# Side-chain changes in a minibinder against a BMC domain-containing protein

The target was a BMC domain-containing protein from Mycobacteriales.

Target sequence: MSEALGMIEVRGIASAVDAADAAVKSANVDVVGWKNVGSGIHAVFLRGDVGAVKAATDAAANSVGMLGSDLLVGVHVIARPHEDTQRLLDGYLGTAPAGRGKSA

Starting minibinder: MEELIRKAVEILERAPGKSSKEKIEITKEAVRFLRKKGMSPEEVFRRLVEEIRKSKKVKGISEREVFIAVLQVLDE

In silico complex, binder last:
């Protein structure tokens, strides 16, 4: 069964830690990645059932919002990721060889 | 392919000076263009990031903005 992907963008590493903590405490999800994307923004990535990912990202957004009004940058949920989404994510996180799939 | 990428970059040239949300929306137009031409999401991401690193005309678009644009187009 395909797992959903959640993405939470926040300002500051403390916010990212808070987001990850809130997410895993609120639902049965895994934090599968973290990326410092520059300008103080950090992205936290979650995988799990779509309901769990939605609940986790909502909880994380609420928690970060309580820390400060401008700390939440964005939330994104992909309920049924395309096969290519995982390769895209792996390349983005740098956890696998860069995606050099030559489709041309 | 290089001509397709050049056309996609022309779309991106509208992004400098815009908010992050506006940059993402403009980038999604470029992503949709390349996706419609048969490029995989992974390849679109890689090629656009390469072009924004090389081009002074599209300076200010970040790798994160390209990544989000590709993800959002996939979710459409």
């Amino acid at each position: 069964m395909s797992e959903a992907l959640g993405m939470i963008e926040v300002r500051g590493i403390a916010s990212a830690v808070d987001a990850a903590d809130a997410a895993v405490k609120s639902a049965n999800v895994d934090v599968v990645g973290w990326k410092n994307v520059g300008s103080g923004i950090h992205a936290v990535f979650l995988r799990g059932d779509v309901g769990a990912v939605k609940a986790a990202t909502d909880a994380a957004a609420n928690s970060v919002g309580m820390l400060g009004s401008d700390l939440l940058v964005g939330v994104h949920v992909i309920a049924r990721p395309h096969e290519d989404t995982q390769r895209l994510l792996d390349g983005y996180l740098g956890t696998a060889p860069a995606g050099r799939g030559k489709s041309a | 392919m290089e001509e397709l990428i050049r056309k996609a970059v022309e779309i991106l040239e509208r992004a400098p000076g815009k908010s992050s949300k506006e940059k993402i929306e403009i980038t999604k137009e470029a992503v949709r263009f390349l996706r419609k031409k048969g490029m995989s999401p992974e390849e679109v991401f890689r090629r656009l990031v390469e072009e924004i690193r090389k081009s002074k005309k599209v300076k200010g678009i970040s790798e994160r903005e390209v990544f989000i644009a590709v993800l959002q187009v996939l979710d459409e």

Every structure, and every gain, loss or tie described here, was estimated by computation rather than measured.

## Mutant 1: E63K

The starting design served as the first parent. Its E63, in helix 4, lay against target Y92 and was changed to lysine.

Predicted affinity stayed about level, and the parent was kept. K63 also rested on Y92, suggesting that this contact used the side chain's methylene groups more than its charge.

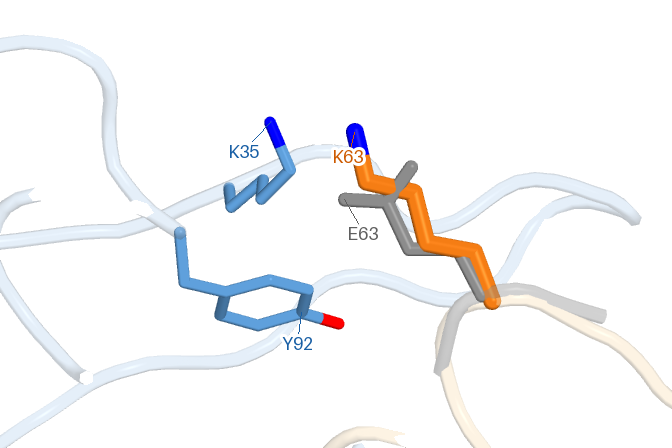
The E63K change near target K35 and Y92, with the old side chain in gray, the new one in orange and target residues in blue. Throughout, dashed lines are the polar contacts of just the one model drawn; the text follows the consensus of the predictions, so the two can differ.

## Mutant 2: E42L and R46S

Both changes fell in binder helix 3. E42 packed against target R87 and formed a salt bridge with it, while R46 had no persistent contact with the target.

The pair ranked alongside the parent and was not retained. L42 gave up the salt bridge and touched target L88 instead, and S46 made no lasting contact. The salt bridge appeared dispensable, although opposing effects of the two changes could have cancelled.

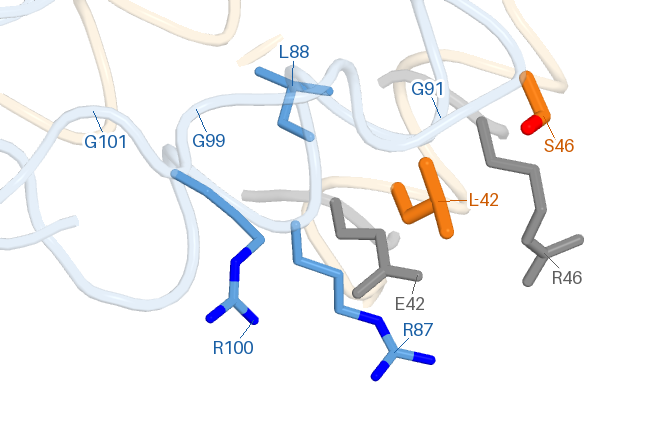
E42L and R46S, shown with target R87, L88 and G91.

## Mutant 3: L71I and Q72S

In binder helix 4, L71 sat against target I78 and L88, and its neighbour Q72 only grazed target H76. They became isoleucine and serine.

This mutant was predicted to bind more weakly and was dropped. It could not be placed reliably on the target. Isoleucine branches closer to the backbone than leucine and may have fitted the hydrophobic patch less well, but Q72S could also have contributed.

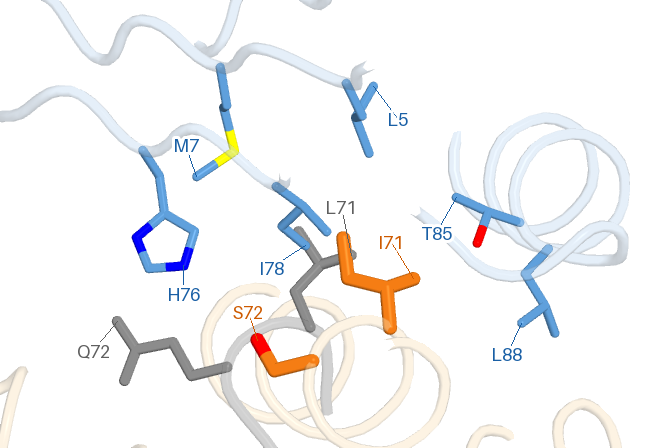
L71I and Q72S beside target H76, I78 and L88.

## Mutant 4: R64W

Binder R64, in helix 4, formed a salt bridge with target E9 and leaned on target V37 and I41. Tryptophan replaced it.

The modelled interface neither improved nor deteriorated appreciably, so arginine stayed. W64 hydrogen-bonded to E9 and packed against target E9, V37, A43 and F45. Elsewhere, binder L71 gained contact with target M7 and T85, and binder L74 with target D84. Binder E42, F45 and F67 lost their packing on target R87, L88 and M7, respectively. Tryptophan seemed an even trade, supplying both bulk and a hydrogen-bond donor while shifting the surrounding contacts.

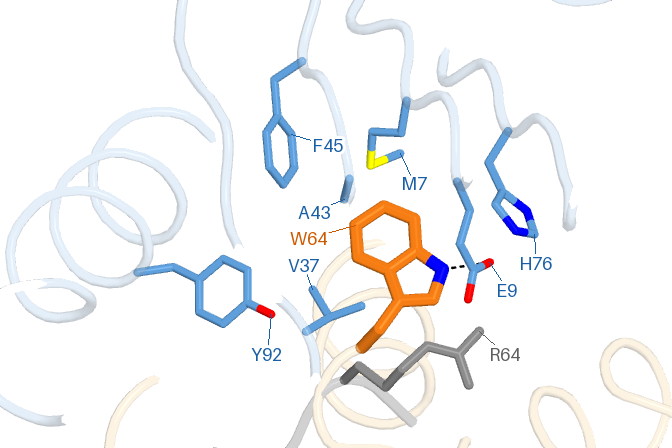
R64W among target E9, V37, A43 and F45.

## Mutant 5: E43D

E43, in binder helix 3, had no regular partner on the target. Aspartate shortened it by one methylene group.

Predicted binding was essentially unchanged, and the parent stood. D43 likewise stayed clear of the target, so keeping the charge at a site outside the interface probably disturbed little.

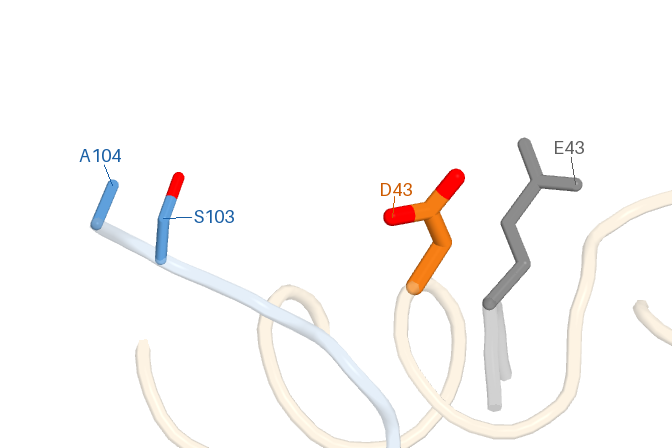
E43D with target S103 and A104.

## Mutant 6: E42M and D75F

Methionine replaced binder E42, the salt-bridge partner of target R87. Phenylalanine replaced D75, which brushed target V77 and I78 from helix 4.

Predicted affinity fell sharply, and the mutant was discarded. No dependable bound arrangement emerged. Since the salt bridge had been lost without net cost in mutant 2, a bulky ring at position 75 was a plausible cause, though neither change was tested alone.

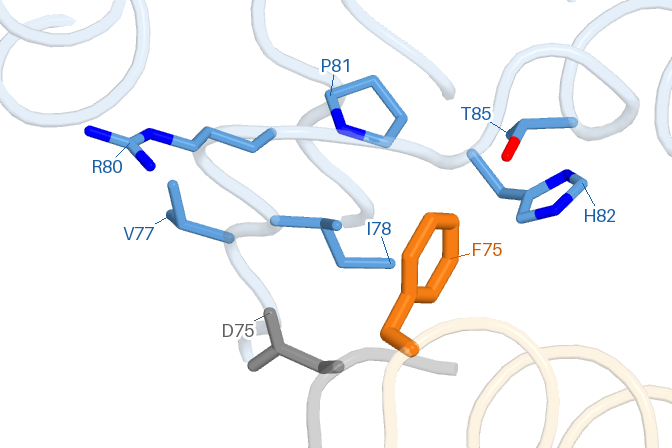
D75F near target V77, I78, H82 and T85.

## Mutant 7: E42L

Binder E42, with its packing and salt bridge to target R87, was again changed to leucine, this time with R46 left in place.

The mutant was predicted to bind more tightly and became the new parent. L42 packed against R87, and binder R64 added packing on target E9. Arginine has a long aliphatic stem, and covering it with leucine may have been worth more than an exposed ion pair. Comparison with mutant 2 suggested that R46S had offset this benefit.

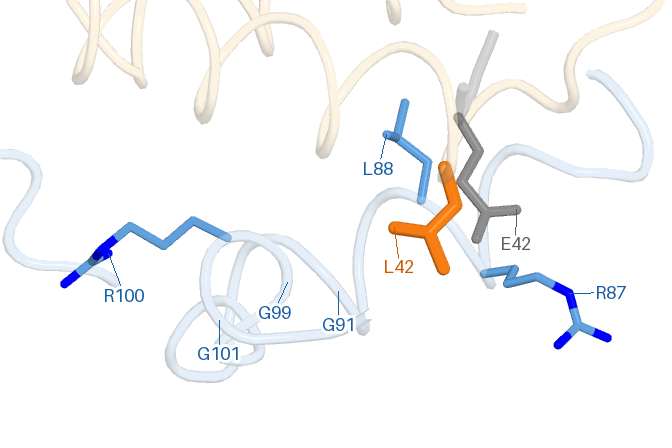
E42L next to target R87, L88 and G91.

## Mutant 8: D75S

In the new parent, binder D75 rested against target I78. It was shortened to serine.

The modelled interface deteriorated severely, and aspartate was kept. The binder no longer had a well-defined position on the target. Serine may have been too short to maintain contact at this end of helix 4, although the modest packing of D75 hardly explained so large a loss.

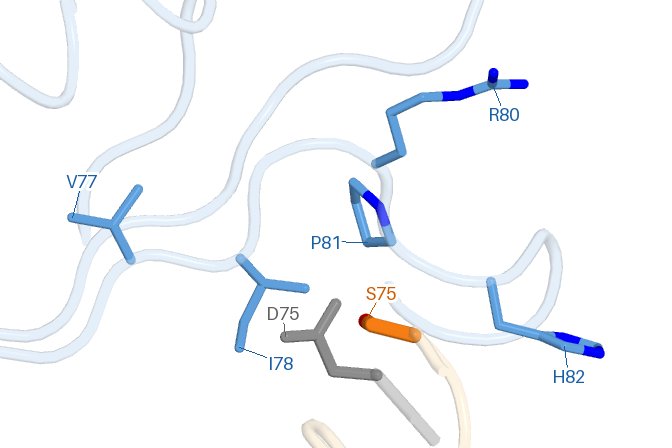
D75S with target I78, R80, P81 and H82.

## Mutant 9: F45I and F67L

Binder F45, in helix 3, touched target L88 and Y92. Binder F67, in helix 4, nestled among target M7, F45, L88, L89 and Y92. Both rings were exchanged for smaller aliphatic groups.

These changes were predicted to diminish binding and were not carried forward. I45 kept its partners, but L67 reached only target F45 and Y92. Binder P41 moved from target D84 to L88, and binder L42 gained target L88 and G91. Meanwhile, binder V70 lost target L88, and binder L71 lost target I78. The smaller side chains probably underfilled the hydrophobic surface and let the helices shift. The lost contacts pointed to position 67, but did not isolate it.

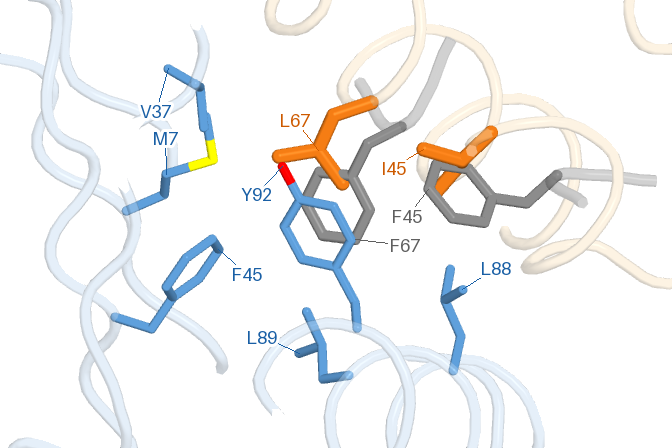
F67L and F45I against target M7, F45, L88, L89 and Y92.

## Mutant 10: E63D and F67M

In this parent, binder E63 formed a salt bridge with target K35 as well as touching Y92. It became aspartate, and F67, in the hydrophobic patch around target M7 and L88, became methionine.

The mutant ranked far lower and was set aside. Its placement was too uncertain to assign contacts. Flexible methionine may have been a poor substitute for a broad, rigid ring, and the shorter aspartate may have fallen short of its partners.

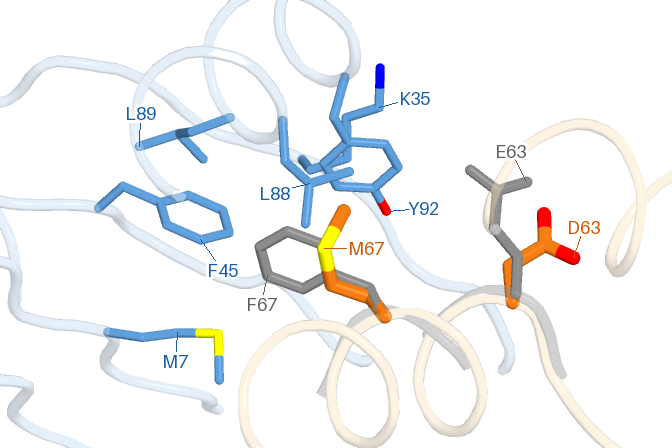
F67M and E63D with target M7, K35, F45, L88 and Y92.

## Mutant 11: R64N

Binder R64 packed on target E9 and V37 and paired its charge with E9. The change to asparagine made it short and neutral.

Predicted affinity dropped steeply, so the parent remained. The complex had no trustworthy geometry. Because neutral tryptophan had been tolerated here, the loss of charge alone was an unlikely explanation. Asparagine probably lacked the reach and bulk to engage E9 and V37 together.

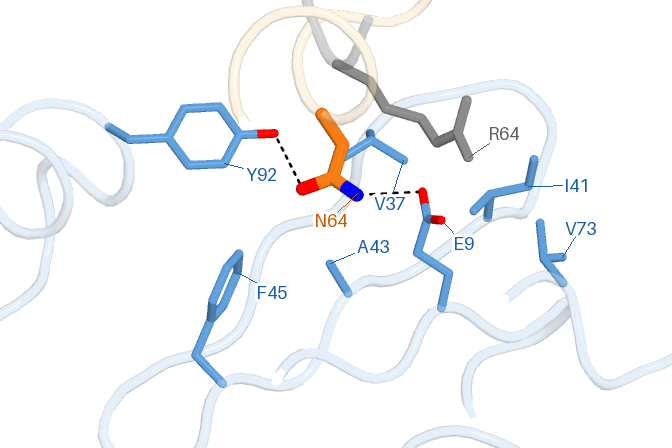
R64N facing target E9, V37 and I41.

## Mutant 12: R46Y and L74M

Tyrosine replaced binder R46, which had no lasting target contact. Methionine replaced L74, which lay against target H82 near the end of helix 4.

Much weaker binding was predicted, and neither change was kept. The mutant did not settle convincingly on the target. Methionine might have packed less snugly on the histidine ring, but its effect could not be separated from that of R46Y.

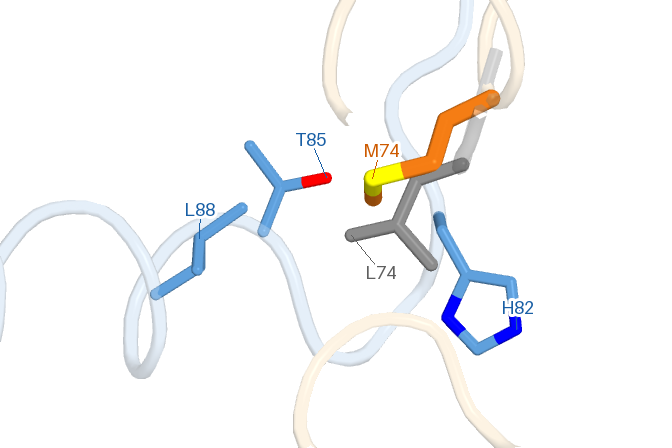
L74M beside target H82, T85 and L88.

## Mutant 13: L42Q and R46Q

Binder L42, which packed on target R87, and R46, which had no consistent partner, both became glutamine.

The mutant ranked lower than the parent and was rejected. Q42 still touched R87, and Q46 remained out of steady contact. Binder R64 exchanged its packing on target E9 for packing on I41. A polar side chain at 42 may have given back the advantage of leucine, though removing R46 could also have mattered.

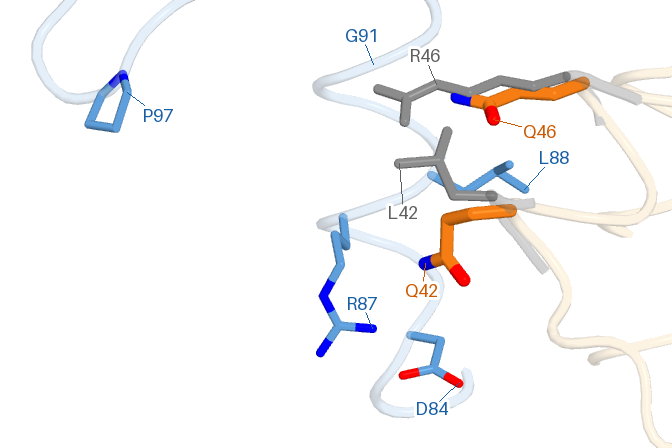
L42Q and R46Q near target D84, R87, L88 and G91.

## Mutant 14: R64K and L74S

Lysine replaced binder R64, the partner of target E9 and V37. Serine replaced binder L74, which covered part of target H82.

The modelled interface deteriorated greatly, leaving the parent in place. No credible binding mode was found. Lysine kept the charge but lacked the flat hydrogen-bonding group common to arginine and tryptophan, while serine removed a hydrophobic contact. Either could have caused the loss.

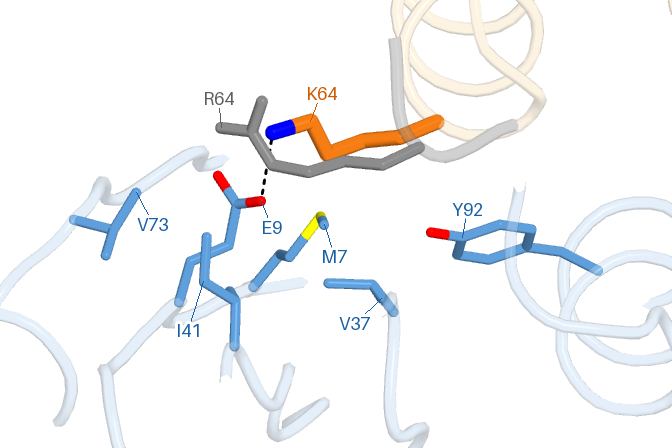
R64K with target E9, V37 and I41.

## Mutant 15: R46Y

Binder R46, in helix 3 and without a stable target contact, was changed to tyrosine on its own.

This change was predicted to diminish binding greatly and was not adopted. The binder's position on the target became uncertain. The contacts offered no explanation, though an effect on the binder's own helix packing was possible. R46Y was thus enough to account for the fall in mutant 12, leaving the effect of L74M unknown.

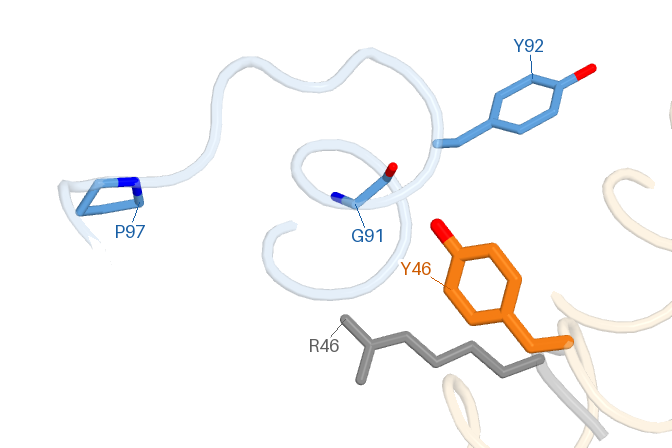
R46Y near target G91, Y92 and P97.

## Mutant 16: V70T and D75N

In binder helix 4, V70 touched target L88 and D75 touched target I78. Each was replaced by a residue of similar shape, threonine and asparagine respectively.

Predicted affinity rose markedly, and this mutant became the parent. T70 kept the contact with L88. N75 still packed on I78 and now hydrogen-bonded to target T85 and the backbone of target H82. Binder L74 also gained packing on target D84 and T85.

Asparagine can donate hydrogen bonds, which charged aspartate cannot, and it offers more reach than serine with less bulk than phenylalanine. The new bonds made D75N the likelier source of the gain, but without single mutants the credit belonged to the pair.

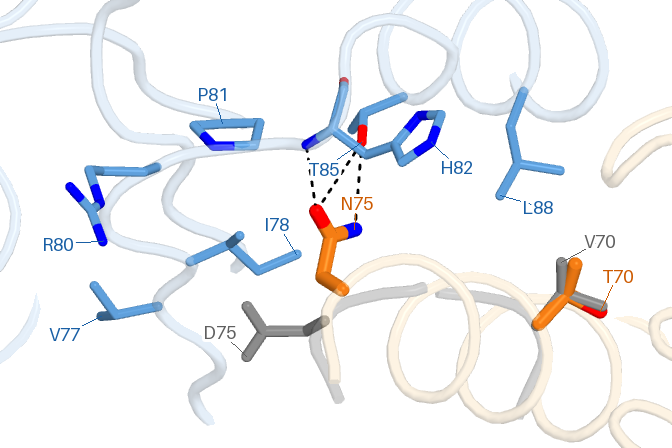
D75N and V70T with target I78, H82, T85 and L88.

## Mutant 17: Q72E

Binder Q72, in helix 4, only skimmed target H76. Glutamate kept its shape and added a negative charge.

The mutant ranked about level with the parent, which was retained. E72 touched H76 just as lightly, probably too little for the charge to matter.

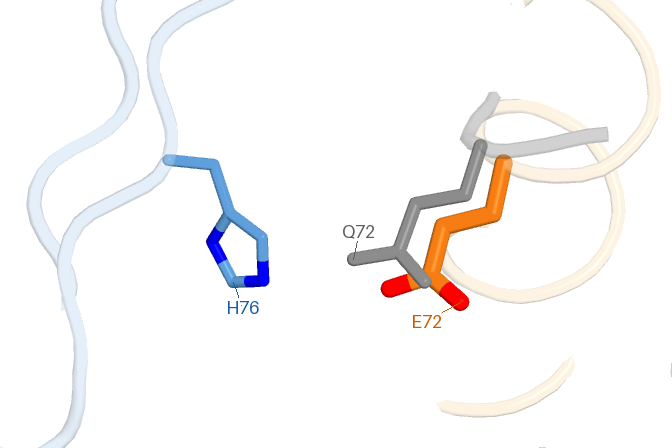
Q72E beside target H76.

## The resulting design

The best design was mutant 16, carrying E42L, V70T and D75N. It ranked far higher than the starting design, and its interface was modelled with confidence.

Final minibinder: MEELIRKAVEILERAPGKSSKEKIEITKEAVRFLRKKGMSPLEVFRRLVEEIRKSKKVKGISEREVFIATLQVLNE

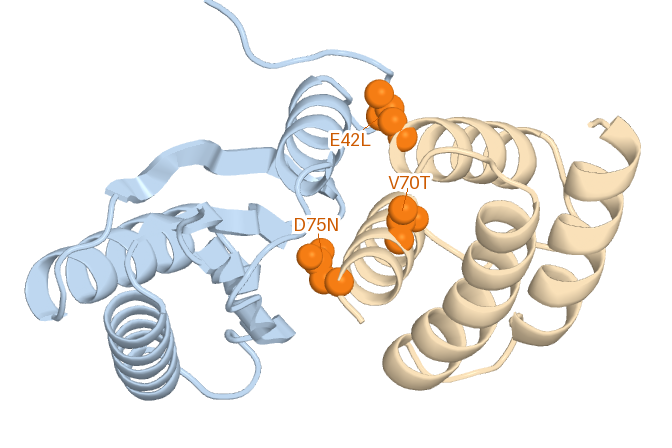
The whole final complex, with the target in pale blue, the binder in pale orange and the side chains that differ from the start as orange spheres.

## What the target wants from a binder

The predictions favored a hydrophobic centre, supplied mainly by binder helix 4. Binder F67 covered target M7, F45, L88, L89 and Y92, supported by binder F45, I68 and L71. Mutants with aliphatic replacements for the rings, or isoleucine at 71, ranked lower, although each carried two changes.

Around this centre, the predictions favored leucine at binder position 42 against target R87, and a large hydrogen-bond donor at 64, arginine or tryptophan, facing target E9. At the end of helix 4, they favored N75 together with T70, with the amide bonding to target T85 and the H82 backbone, and L74 packed alongside.

Lysine at 63, aspartate at 43 and glutamate at 72 made little predicted difference. The clearest changes to avoid were R64N, D75S and R46Y, each sharply unfavorable on its own. The predictions also favored keeping R46, so a residue with no steady target contact was not necessarily free to change.